# A helical minibinder against shikimate kinase

The target is shikimate kinase from Eubacteriales: MKNIVFIGMPAAGKSTIGVILAKTLGFEFIDTDLIIQKQTGKLLQEIIDKDGLDRFCICEERAVMSVEQTENAVIATGGSAVYSRDAMLFLKKSSVIYYLSLPTDELLKRLGNIKTRGIAMRPGESVDEVFAHRKALYEEYADVTVDCFGKTTEQIVAEIMDYHKIIGAKEVRNA

The starting binder has 65 residues: GEEERRIEEARERIRQFINIFMEAAKDEDGELFRQLKRMDEILDEQEFESVDRADIFFDVLLRAV

Structure prediction before any mutation:
Amino acid sequence: MKNIVFIGMPAAGKSTIGVILAKTLGFEFIDTDLIIQKQTGKLLQEIIDKDGLDRFCICEERAVMSVEQTENAVIATGGSAVYSRDAMLFLKKSSVIYYLSLPTDELLKRLGNIKTRGIAMRPGESVDEVFAHRKALYEEYADVTVDCFGKTTEQIVAEIMDYHKIIGAKEVRNA
Amino acid sequence: GEEERRIEEARERIRQFINIFMEAAKDEDGELFRQLKRMDEILDEQEFESVDRADIFFDVLLRAV
């Protein structure tokens, strides 16, 4: 079966859903952030701090384009990978790209709960414009948009698995 | 011009986000607080060529902390 690529905002569930889906399908799980860190020997923050943002973008593009698996992998990408056209076109060659979509308010709530361990945060209205621009990029590159709002992890995994198996069956010629 | 104004608006939005998380982490998670403080310092040093660069910085902030 073709690779599964996840794009979407941080906190959308790319790694959590990705690990579960890979285990369920018997696919390899690949997190491109881990590749970035392995290739540079640095944490993501250290790359920006020591080498700069432009160097980070080069490292992210290189990490994505270093993935050799052309089938049977789940690839979780960083939310900014969609800013590299070359990386996205590379992934499209062997993958179905799934955008894990959540409303901005839900993303902000998740970020607040994860980072603050249950202290309620009011979403900043000022970040909506940044999310809207990036949303357009996710929608451009996605083959499938997965509406994650109001769904459990189990429901999302099942929905993707069913869709991906149907695509795989349609692409196989009967001999 | 207009692009420079939009960049500075994006920078201020990111700073507001950092400040909210720093305040929440201050008495709860000392490591998160230190990471956020460092990202705030880096934010002040960054020259963004575009709003897209500010957005990439913000995305990495959310991934790193």

The binder has three helices. Helix 1 lies along the target's L111 to E129, helix 2 faces target Q45 and D49, and helix 3 reaches among target P10, G79, S80, Y83 and R134. All structures and binding effects here are computed estimates, and none has been tested by experiment. Each trial makes substitutions in the binder and is compared with the running best.

## Helix 2, helix 3 and their neighbors

Trial 1 makes two substitutions in helix 2: M to F at position 39, which rests against target Q45, and I to M at position 42, which touches target D49. The design ranks better and becomes the running best. F39 stays on Q45, while M42 spreads over target Q45, I48 and D49. Fuller coverage of this target helix probably helps, though the two effects cannot be separated.

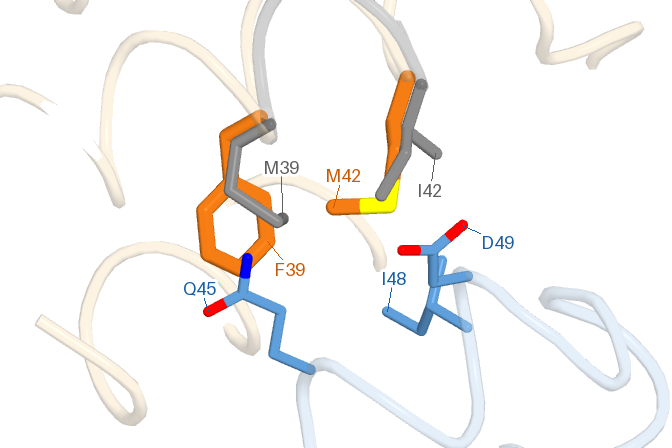
M39F and I42M beside target Q45, I48 and D49, with old side chains gray, new ones orange and target residues blue. The close-ups each come from a single predicted structure, whose polar contacts are dashed; the discussion ignores those that don't recur across predictions.

Trial 2 changes helix 3, with F to A at position 58 and A to E at position 64. F58 lies against target V130 and F131, and A64 grazes target Q45. Predicted binding is weaker. E64 reaches Q45, but A58 hardly meets its former partners, so lost hydrophobic packing is the likelier cause.

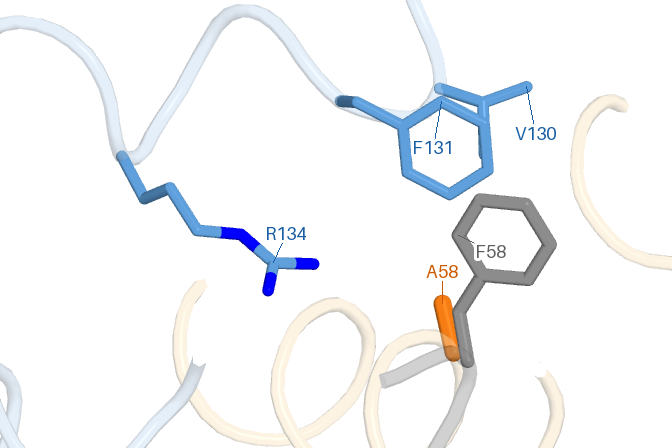
F58A with target V130, F131 and R134.

Trial 3 combines F to Y at position 17, R to P at 38, D to K at 55 and D to E at 59. F17 touches target L108, and R38 pairs with target D49. Both aspartates form salt bridges with target R134; D55 also hydrogen-bonds to target Y83, and D59 to the backbone of target G79 and S80. The variant ranks far worse, with no reliable placement on the target. Lysine may repel R134, glutamate may overshoot the backbone, and proline may disrupt helix 2.

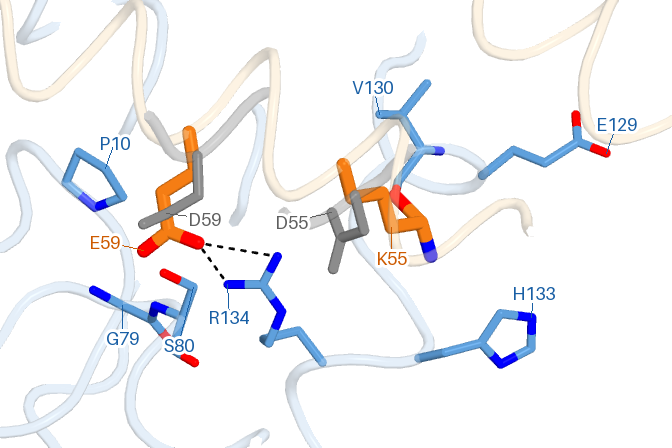
D59E and D55K near target G79, S80 and R134.

Trial 4 brings R to I at position 13, F to L at 48, F to Y at 58 and R to N at 63. R13 pairs with target E129, loop residue F48 covers target L53, F58 meets target V130 and F131, and R63 bridges target D33 and E60. Predicted binding is far weaker, and the complex is too uncertain to read. Asparagine cannot replace R63's charge or reach, which is one plausible cause among several.

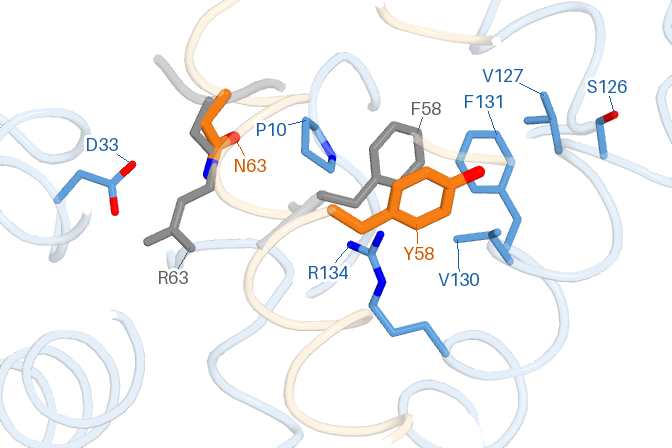
R63N and F58Y, laid onto the earlier pose, near target D33, V130 and F131.

## Helix 1 near target S126

Trial 5 is E to R at position 12, a helix 1 residue with no lasting target contact. The ranking is essentially unchanged, and the substitution is not kept. R12 finds no steady partner either, which probably explains why reversing the charge matters so little.

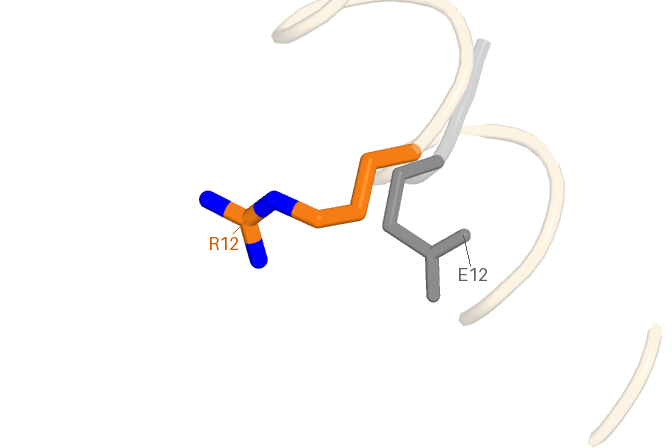
E12R, with no target residue close enough to draw.

Trial 6 is R to V at position 13. The arginine touches target S126 and V130 and makes its salt bridge with target E129. Predicted binding is stronger, and V13 joins the running best. Valine gives up the salt bridge but sits against target S126, V127 and V130, while binder Q16 and F21 gain contacts farther along. A compact nonpolar side chain may let helix 1 settle more snugly. The similar isoleucine in trial 4 came with other substitutions, which may have masked any benefit.

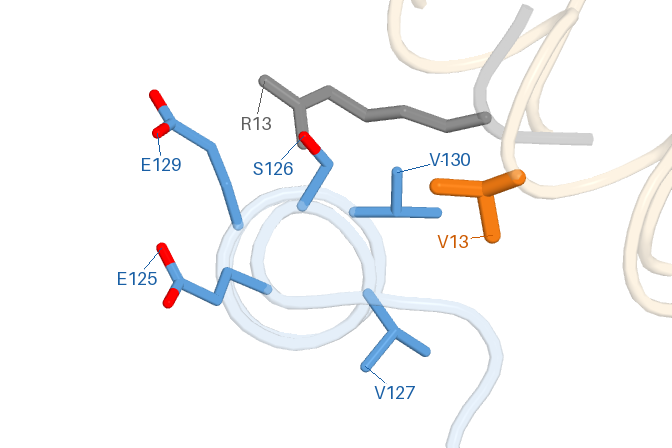
R13V beside target S126, V127, E129 and V130.

## Side chains around the rim

Trial 7 pairs F to T at position 39, over target Q45, with F to L at position 48, over target L53. It ranks far worse, and the model cannot settle on a bound arrangement. Both substitutions remove rings that may support the binder's fold as well as the interface. L48 was also in trial 4, making it a suspect.

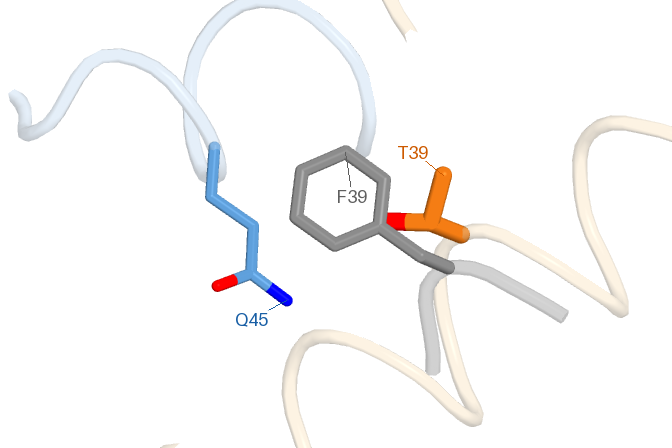
F39T, laid onto the earlier pose, with target Q45.

In trial 8, the substitutions are F to M at position 21 and A to S at 64. F21 contacts target K115, T116 and M121, and A64 only brushes target Q45. Predicted binding stays level, so neither is retained. M21 shifts to target G112, binder I20 picks up target I119, and S64 remains at the margin. This target loop seems to accept more than one packing arrangement.

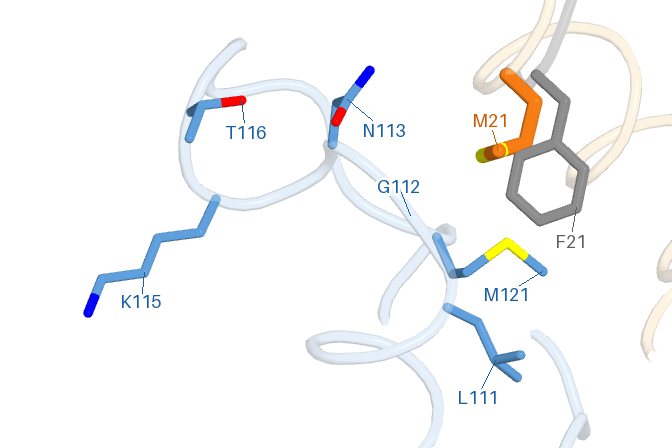
F21M near target G112, K115, T116 and M121.

Trial 9 makes F to Y at position 17 and A to S at 24. F17 nestles among target L108, M121, P123, V127 and F131, while A24 touches target T116. The design ranks about the same and is set aside. Y17 keeps L108, M121 and V127 and adds target R122, whereas S24 makes only glancing contact. There appears to be room for the hydroxyl, suggesting that Y17 was not the main problem in trial 3.

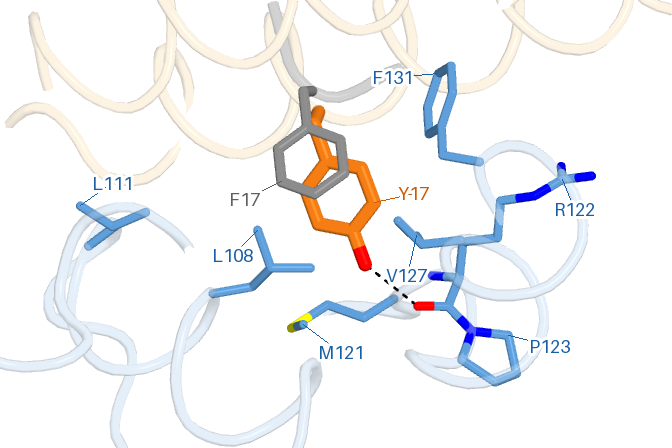
F17Y among target L108, M121, R122 and V127.

Trial 10 tests R to H at position 38, the salt-bridge partner of target D49, and V to S at 51, which leans on target H133. This one ranks worse. H38 hydrogen-bonds to D49 without the charge pairing, S51 loses hold of H133, and binder Q35 loses its bonds to target Q45. Any of these losses could contribute.

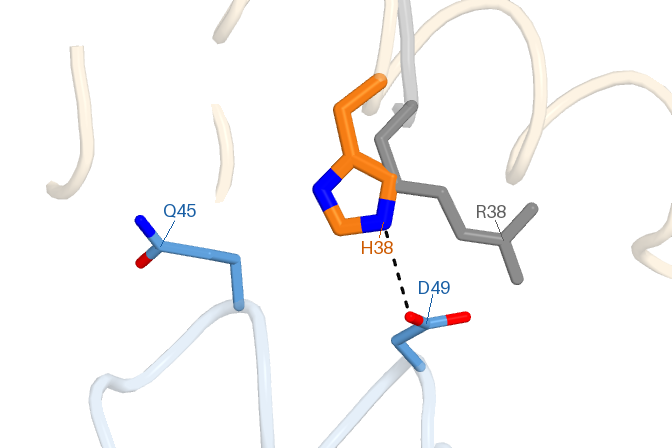
R38H with target Q45 and D49.

Trial 11 introduces M to F at position 42, which spans target I48 and D49, and F to I at 58, on target V130 and F131. Predicted binding weakens. F42 keeps only I48, and I58 just skims V130. A rigid ring may follow the surface less well than methionine at 42, while isoleucine seems too short at 58.

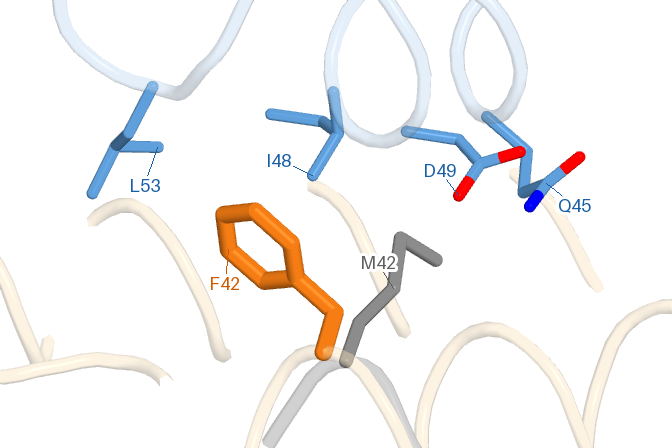
M42F beside target Q45, I48, D49 and L53.

## The loop at position 48 and the flanking helices

Trial 12 combines F to Y at position 48, D to E at 52, F to L at 58 and A to Q at 64. F48 covers target L53, D52 touches target Y83 and hydrogen-bonds to target H133, F58 meets target V130 and F131, and A64 sits near target Q45. The result ranks far worse and yields no trustworthy complex. Positions 48 and 58 recur from earlier losses, but no contacts are available to identify the cause.

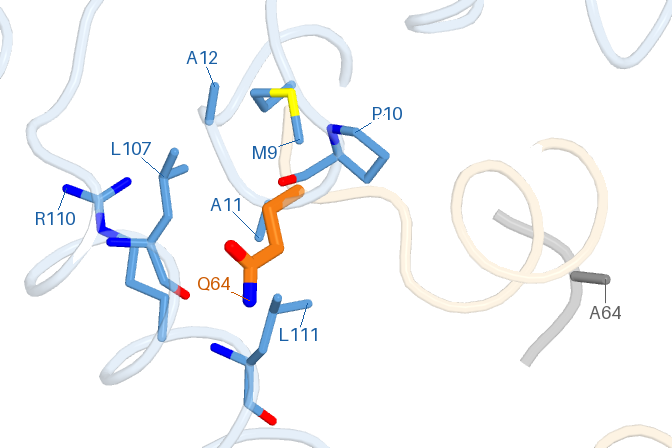
A64Q, laid onto the earlier pose, near target M9, P10, R110 and L111.

Trial 13 returns to E to R at position 12, now with V13 next door; E12 still has no steady partner. Predicted binding is again unchanged, and E12 stays. R12 only grazes target S126, probably too lightly to matter.

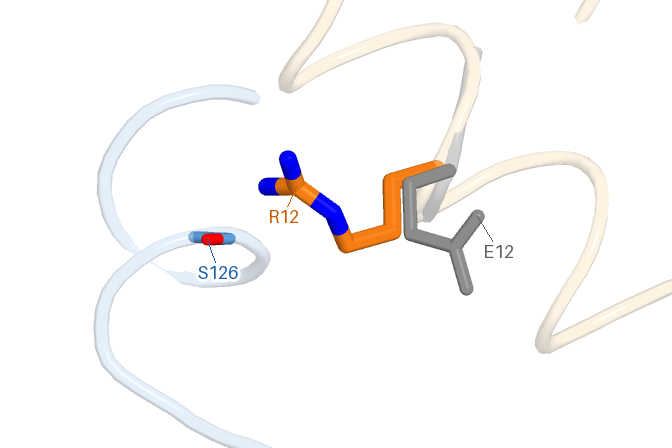
E12R with target S126.

Trial 14 makes F to M at position 17, Q to S at 46, F to I at 48 and L to N at 62. F17 occupies the patch around target L108 and V127, Q46 brushes target L53, F48 rests on that same leucine, and L62 lies against target P10 and L111. Predicted binding is far weaker, with the binder's placement unresolved. Losing two rings and putting a polar amide against nonpolar residues could each be costly.

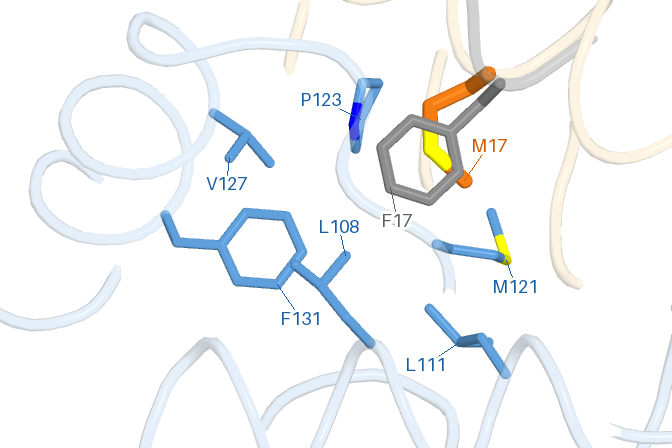
F17M, laid onto the earlier pose, among target L108, M121, V127 and F131.

## Helix 3 and the residues around it

Trial 15 is F to L at position 57, which touches target I48 and L53. The ranking holds steady, and F57 is kept. L57 retains I48 but loses L53, so a smaller hydrophobic residue appears sufficient here.

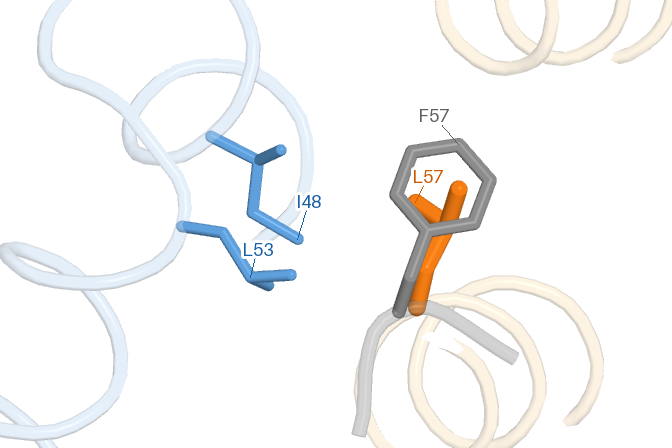
F57L with target I48 and L53.

Trial 16 brings F to Y at position 17, Q to K at 35, F to M at 39 and R to K at 63. F17 sits by target L108 and V127, Q35 hydrogen-bonds to target Q45, and F39 lies on Q45. R63 bridges target D33 and E60 and hydrogen-bonds to target S80. The variant ranks far worse, without a dependable pose. Y17 was tolerated earlier and M39 was in the starting design, which points toward K35 or K63. Lysine keeps arginine's charge but may be unable to bond to so many partners.

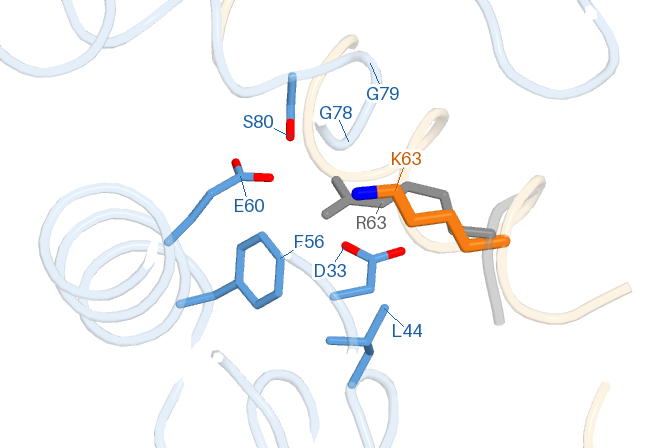
R63K, laid onto the earlier pose, near target D33, E60 and S80.

Trial 17 is Q to G at position 35, which bonds to target Q45, with I to V at 56, set among target L53, C57, S80 and Y83. Predicted binding is comparable, and neither substitution is adopted. G35 loses Q45, while V56 keeps its partners and adds target F56. Q35's bonds appear dispensable, which makes K63 the stronger suspect in trial 16.

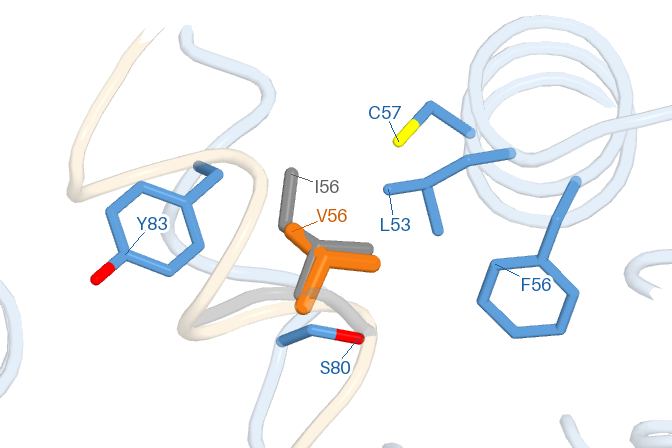
I56V among target L53, F56, C57, S80 and Y83.

Trial 18 combines E to R at position 12, A to Q at 24, G to P at 30 and A to M at 64. E12 and G30 have no steady target contacts, A24 touches target T116, and A64 grazes target Q45. The design ranks better, and all four enter the running best. Q24 hydrogen-bonds to the backbone of target G112, M64 lies against Q45, R12 meets target R122 despite their like charges, and P30 stays off the target. Since R12 alone was neutral, the longer reach of Q24 and M64 is a plausible explanation, though neither is isolated.

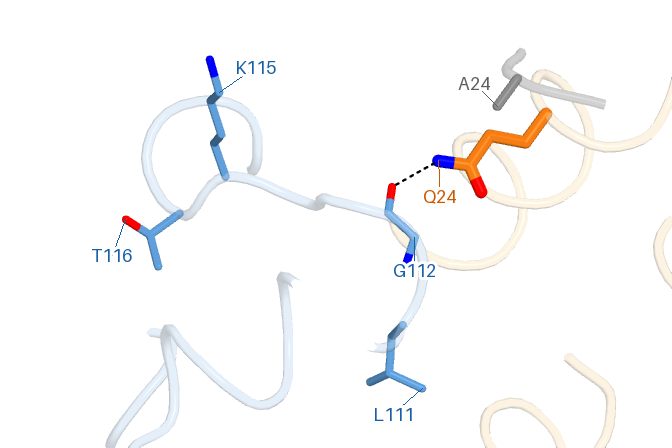
A24Q near target L111, G112, K115 and T116.

Trial 19 changes helix 3 with I to M at position 56, L to V at 62, R to D at 63 and M to Q at 64. I56 sits by target F56 and Y83, L62 on target P10 and L111, R63 between target D33 and E60, and M64 on target Q45. Predicted binding is far weaker. V62 keeps its partners, but M56 loses F56 and Q64 nearly leaves Q45. D63 forfeits the salt bridges and puts a negative charge beside D33, probably the largest cost.

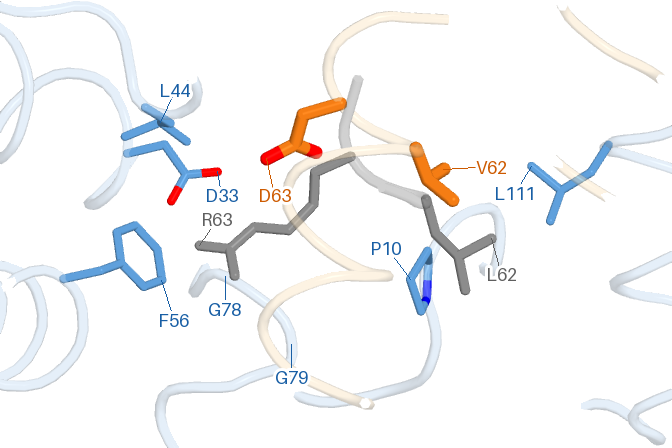
R63D and L62V near target P10, D33 and L111.

## What this target wants from a binder

The overall best is the design from trial 18, which ranks far better than the start and has a confidently modeled interface: GEEERRIEEARRVIRQFINIFMEQAKDEDPELFRQLKRFDEMLDEQEFESVDRADIFFDVLLRMV

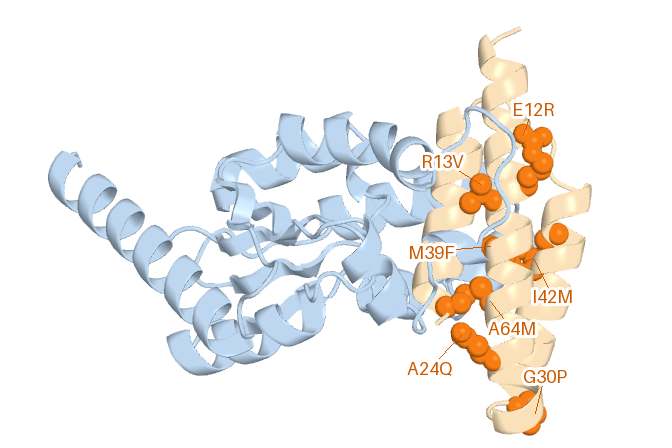
The whole final complex, with the target pale blue, the binder pale orange and side chains that differ from the start as orange spheres.

The predictions favor a polar core on binder helix 3: R63 facing target D33 and E60, D55 and D59 pairing with target R134, and D59 bonding to the target backbone at G79 and S80. Around it, they favor phenylalanine at 58 against target V130 and F131, phenylalanine at 48 on target L53, and leucine at 62 on target P10 and L111. Every variant that changed one of these positions ranks worse, though always with other substitutions present.

On helix 1, small nonpolar V13 is the only improvement shown in isolation, and position 17 accepts phenylalanine or tyrosine. Along target Q45 to D49, the favored set is R38, F39, flexible M42 and M64, while Q24 reaches the backbone of target G112. Binder positions 12, 21, 35, 56 and 57 tolerate at least some change.

The predictions argue against reversing the core charges, trimming the rings at 48 and 58, or assuming that lysine can stand in for R63.